# Minibinder variants against a winged helix-turn-helix transcriptional regulator

The binder covers a mostly helical surface of its target, a winged helix-turn-helix transcriptional regulator, where aromatic and aliphatic side chains lie among charged ones. The binder has 70 residues and three helices. All structures and binding outcomes here are computed, not measured.

Target sequence: MGRDLFAVLAEPARRALLDELVAGERSVGELVAATGAAQPSVSKHLGVLADAGLVRVRAEGARRIYALDPTPLGAVDRWLAPYRAAADRRLEVLERRLDAVAAAEGVPGGHETRRDARRPTDVMRRGRSRRRDA

Starting binder: SLSHLSRDERRQVRFNAARGEIRRLAREAAERDGDPVAARAANDPDALQEFLDRLQWFLDSQDRLNGVPQ

Predicted structure:
Amino acid sequence: MGRDLFAVLAEPARRALLDELVAGERSVGELVAATGAAQPSVSKHLGVLADAGLVRVRAEGARRIYALDPTPLGAVDRWLAPYRAAADRRLEVLERRLDAVAAAEGVPGGHETRRDARRPTDVMRRGRSRRRDA
Amino acid sequence: SLSHLSRDERRQVRFNAARGEIRRLAREAAERDGDPVAARAANDPDALQEFLDRLQWFLDSQDRLNGVPQ
């Protein structure tokens, strides 16, 4: 199933390499430069990813070019489905509660955060919270 | 609505709200199927945290892999 692939993704260095390859093919040298990791480490992780089927390699002269193969990620997605559904469900419950609170206050849910409604960032508003000169 | 939160704040809220439920599902999977990844997440708070970080990374990456605008 996708469990073994998900376990391969536990290593943050491997996730960083995949993040680079999402945008396109890269040589080993380009991946080293982009991630800042040592080349032996990059090459080792690329080998693990290739063995897992998550990247492909081809020769271009003396260089090796790696590309993402997203095909096995479908199995990861299927294995994760119960966890994804739980996360989405909990977020939906919270979102409905927040919408109900906003509607009861007469303020549309997209208006404000609590990030300092008293800040005078909106000077066109006559009611600035610091009316010291008034 | 959560529209008043930034993308990072919504990720944090999702992560926090689901932590207990995800641990419980992992416990059930470990007991039902002997799933060692789930067992580690259910039994070790640090492993659960890494599991959640990895899950969030994977969910974020799916949109990029499918070509959906971010």

Each variant is made from the incumbent, the best design so far, and compared with it. Edits are always in the binder and carry forward only when their variant becomes the incumbent.

## The middle of helix 3

In this binder, R54→F boosts predicted binding. The arginine hydrogen-bonds to the backbone of target F6 and lies against F6, L9 and A10, close to the like charge of target R15. Phenylalanine keeps target F6 and L9 and adds V76, W79 and L80. Filling this hydrophobic patch and removing the repulsion probably outweigh losing both the hydrogen bond and binder E50's salt bridge to target R15. This variant becomes the incumbent.

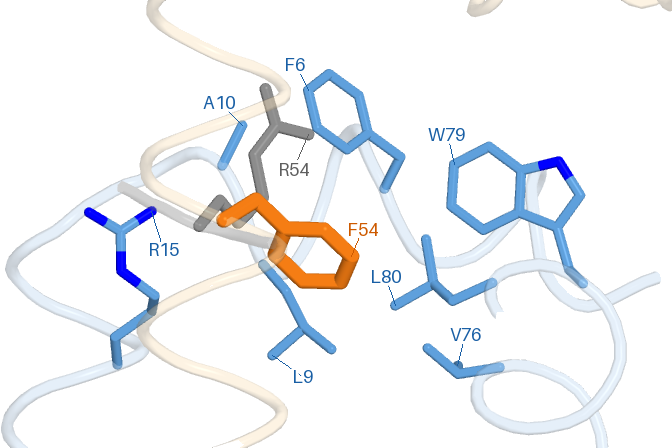
R54→F among target F6, L9, R15, V76, W79 and L80, with the old side chain gray, the new one orange and target residues blue. Each close-up shows one of several predicted models, with close polar atoms joined by dashes; only those that persist from model to model count as bonds in the text.

## Helix 1 and the N-terminal loop

The binder bearing V13→A, F15→D and L25→P is predicted to engage the target far less tightly than the incumbent does. Position 13 stays marginal, aspartate loses the phenylalanine's contact with target A87, and the pose shifts. Proline still meets target Y83 but may distort helix 1, although no edit is isolated.

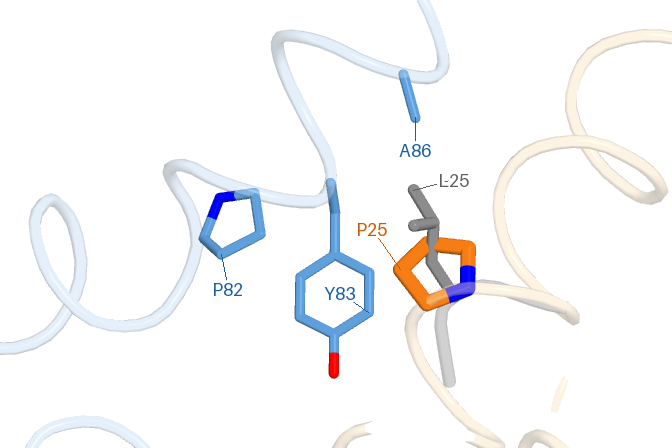
L25→P beside target P82, Y83 and A86.

The predicted effect of E21→K on binding is about neutral. Glutamate only grazes target A86 and R90 here, and lysine only A86, which may explain why reversing the charge matters little.

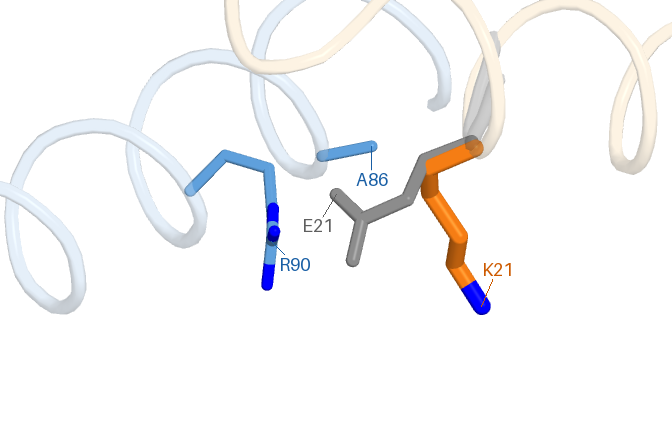
E21→K beside target A86 and R90.

Consider L5→V, E9→D and A17→S. Together they hardly change modelled binding, though the pose moves. Positions 5 and 9 have no lasting target contact, and position 17 bonds to target R90 through the backbone with either side chain.

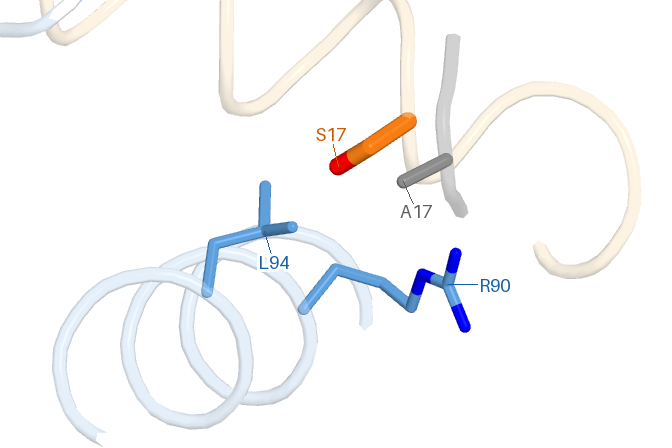
A17→S near target R90 and L94.

## Helix 2 and the segments before it

R10→V with V37→L: likely a far poorer binder than the incumbent. Valine at position 10 firms up a glancing contact with target L91. On helix 2, leucine keeps the original valine's contact with target F6 but loses W79, and binder D35 loses its hydrogen bond to that tryptophan. Disturbance around target W79 is a plausible cause, but either edit could be responsible.

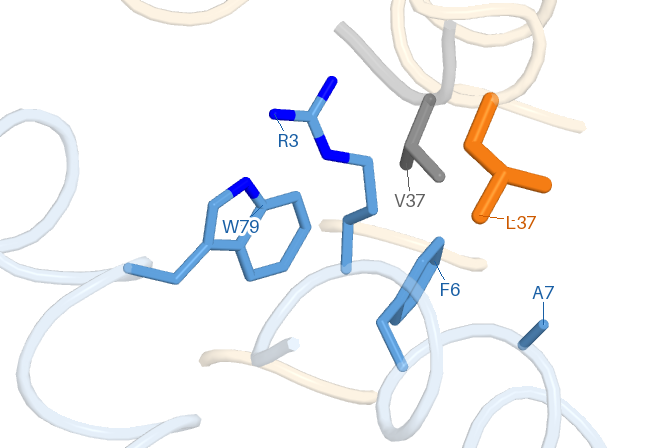
V37→L among target R3, F6, A7 and W79.

In this binder, S1→G, H4→R and V37→A reduce predicted binding. Glycine gains a backbone hydrogen bond to target D99, while position 4 remains without a stable partner. The pose shifts, and alanine touches target F6 but no longer W79, which may contribute to the decline.

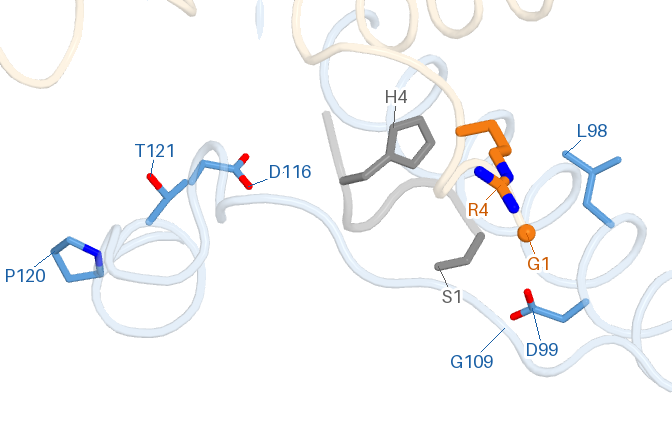
S1→G and H4→R, with target L98, D99, G109 and D116.

The binder bearing L25→V and V37→Y is expected to engage the target about as tightly as the incumbent does. Valine at position 25 keeps target Y83 and adds P82. Tyrosine gives up target W79 but spreads over R3, F6 and A7 in a shifted pose, so the added packing may offset the loss.

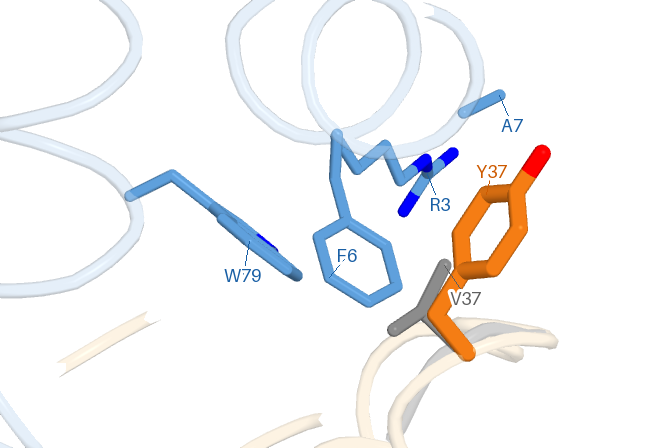
V37→Y among target R3, F6, A7 and W79.

## Along helices 3 and 1

The computed effect of L5→N with L65→I is roughly neutral. Position 5 stays out of the interface. Near the end of helix 3, isoleucine trades target V22 and L68 for L73, apparently an even exchange of hydrophobic contacts.

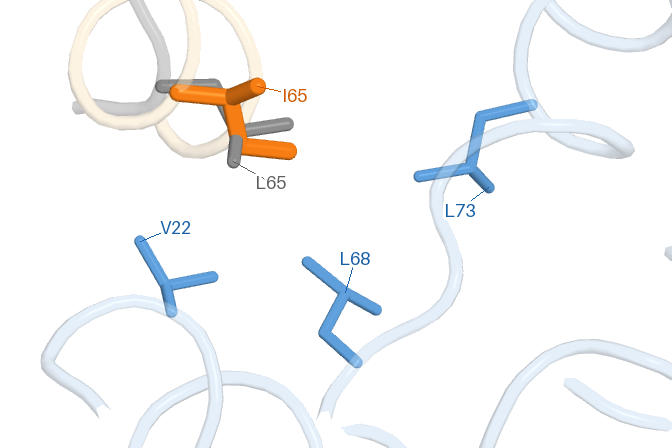
L65→I beside target V22, L68 and L73.

Take L2→R, F51→Y and R64→D. Together they badly hurt predicted binding. Arginine at position 2 loses the leucine's contact with target L98, and tyrosine swaps target L80 for F6 while keeping W79 and Y83. Aspartate at position 64 removes a salt bridge to target D19 and may repel that acid, but the three effects cannot be separated.

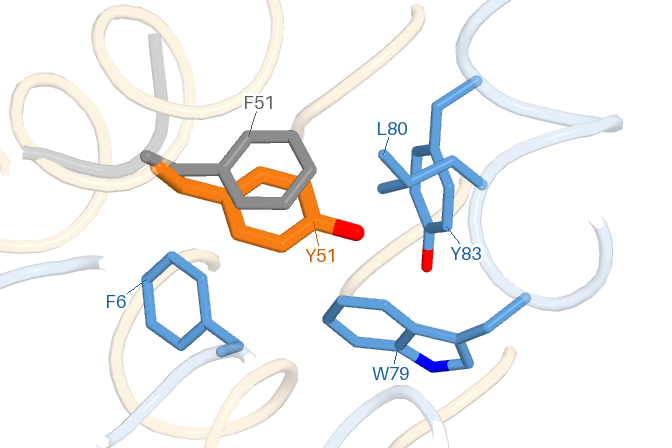
F51→Y among target F6, W79, L80 and Y83.

D8→R, Q12→R and S61→L: likely a better binder than the incumbent. Neither helix 1 position holds a target contact before or after. On helix 3, serine merely brushes target D19, whereas leucine rests against target V22 in a shifted pose. This hydrophobic contact is the most visible explanation, though the added positive charge could also matter. All three edits carry forward.

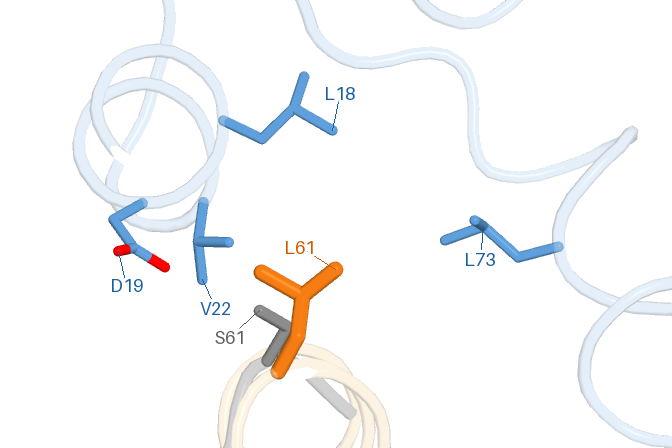
S61→L among target L18, D19, V22 and L73.

In this binder, I22→R sharply reduces predicted binding. Isoleucine sits against the ring of target Y83, while arginine finds no stable partner. The pose shifts, binder R14 and F15 leave target A87, and binder R14 loses its salt bridge to target D88. A compact hydrophobic residue here seems to keep helix 1 seated.

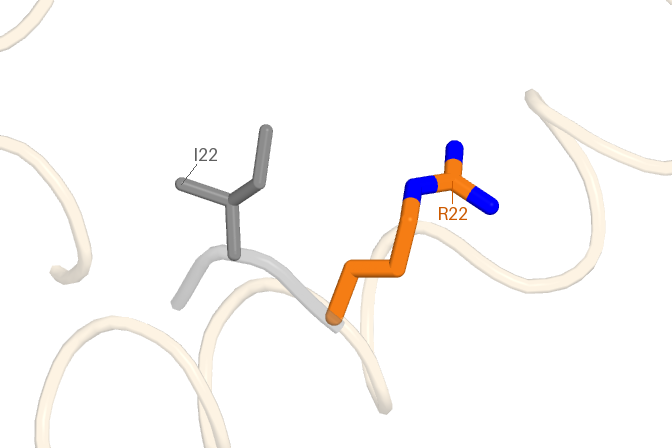
I22→R with the old binder laid onto the new pose and no target residue near enough to draw.

The binder bearing F54→R and L61→H is predicted to engage the target far less tightly than the incumbent does. Arginine regains its hydrogen bond to the target backbone but abandons target V76, W79 and L80 and again approaches R15. Histidine exchanges packing against target V22 for a hydrogen bond to D19, which loses its salt bridge with binder R64. The result fits the earlier preference for phenylalanine at position 54, leaving histidine's share unknown.

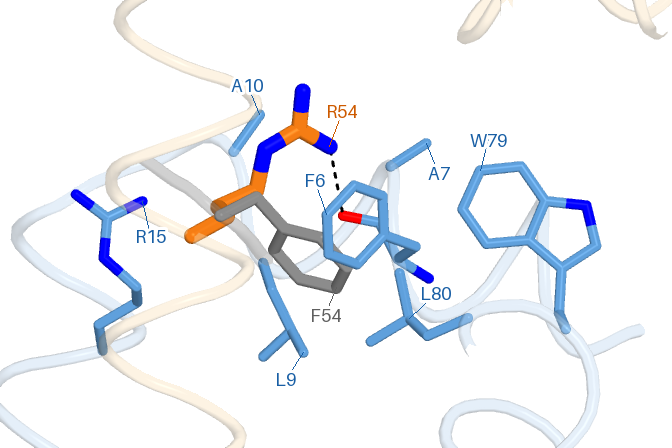
F54→R among target F6, L9, A10, R15, W79 and L80.

## The N-terminal end of the interface

The modelled effect of S3→Q on binding is about neutral. Neither side chain at this loop position makes a persistent target contact.

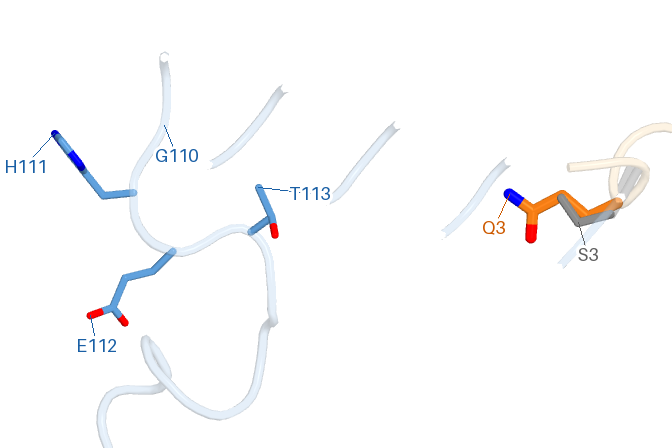
S3→Q near target G110, H111, E112 and T113.

Consider L2→K with F15→I. The pair helps predicted binding. Lysine gives up the leucine's contacts with target E95 and L98, isoleucine only skims target A87 where phenylalanine lay against it, and the pose shifts. These contacts do not explain the gain. Both edits carry forward.

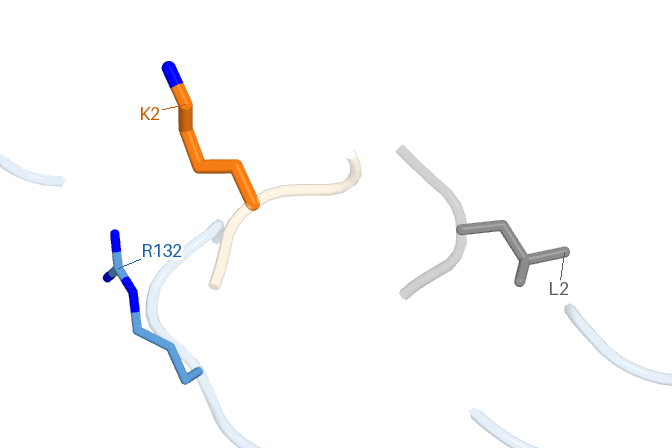
L2→K near target R132, with the old binder laid onto the new pose.

## The later turns of helices 1 and 3

E21→F with W57→E: likely a poorer binder than the incumbent. In the incumbent's current pose, binder E21 forms salt bridges with target R89 and R90, which phenylalanine cannot make. Binder W57 covers target L9, R15 and L18 and hydrogen-bonds to D19, whereas glutamate holds only R15, adding a salt bridge to it. That charge pair apparently cannot repay the combined losses.

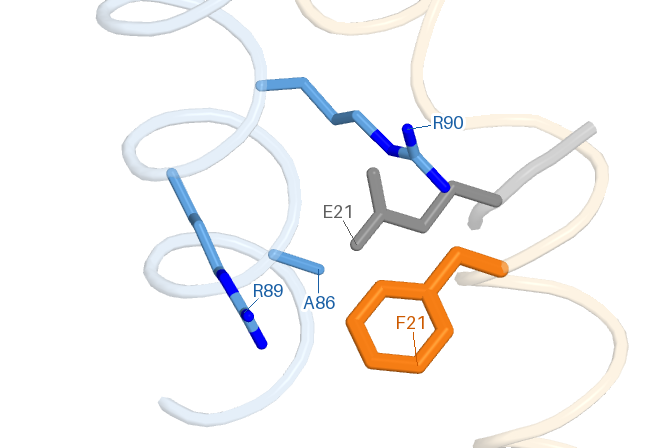
E21→F beside target A86, R89 and R90.

In this binder, L61→F leaves predicted binding about the same. The ring keeps target V22 and reaches L18, L68 and L73, while binder L65 loses its contact with target V22. Leucine may already supply enough hydrophobic bulk, and it stays.

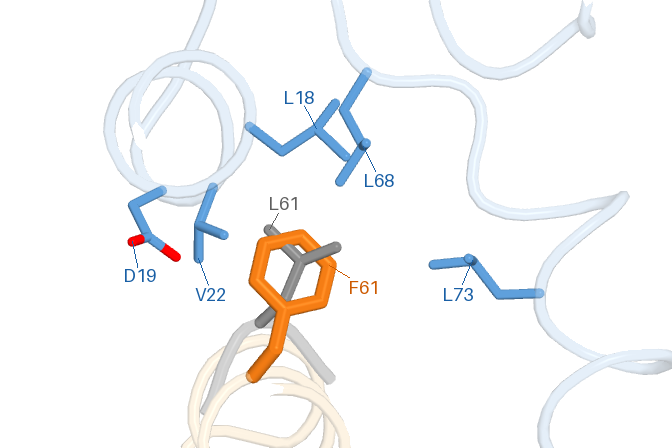
L61→F among target L18, D19, V22, L68 and L73.

## The whole interface

The best design carries L2→K, D8→R, Q12→R, F15→I, R54→F and S61→L. It is predicted to bind far better than the start, with a confidently modelled interface.

Final binder: SKSHLSRRERRRVRINAARGEIRRLAREAAERDGDPVAARAANDPDALQEFLDFLQWFLDLQDRLNGVPQ

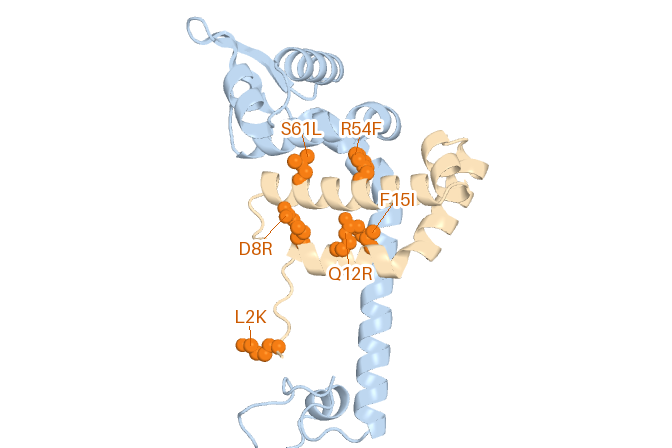
The final complex, with the target pale blue, the binder pale orange and side chains that differ from the start as orange spheres.

The predictions favor a hydrophobic face on helix 3. The clearest case is binder position 54, where phenylalanine suits target F6, L9, V76, W79 and L80 better than arginine does. Binder F51, L55, W57 and F58 extend that face, and either leucine or phenylalanine serves at position 61, against target V22. On helix 1, they favor hydrophobic I22 against target Y83.

Around this core, the favored design pairs binder E21 with target R89 and R90, binder R64 with target D19, and binder D35 and V37 with target W79, though none of these is shown to be essential alone. The predictions argue against arginine at positions 22 and 54. Less certainly, because the edits come in groups, they disfavor proline within helix 1, acids at positions 15, 57 and 64, and losing packing at position 37 without replacing it.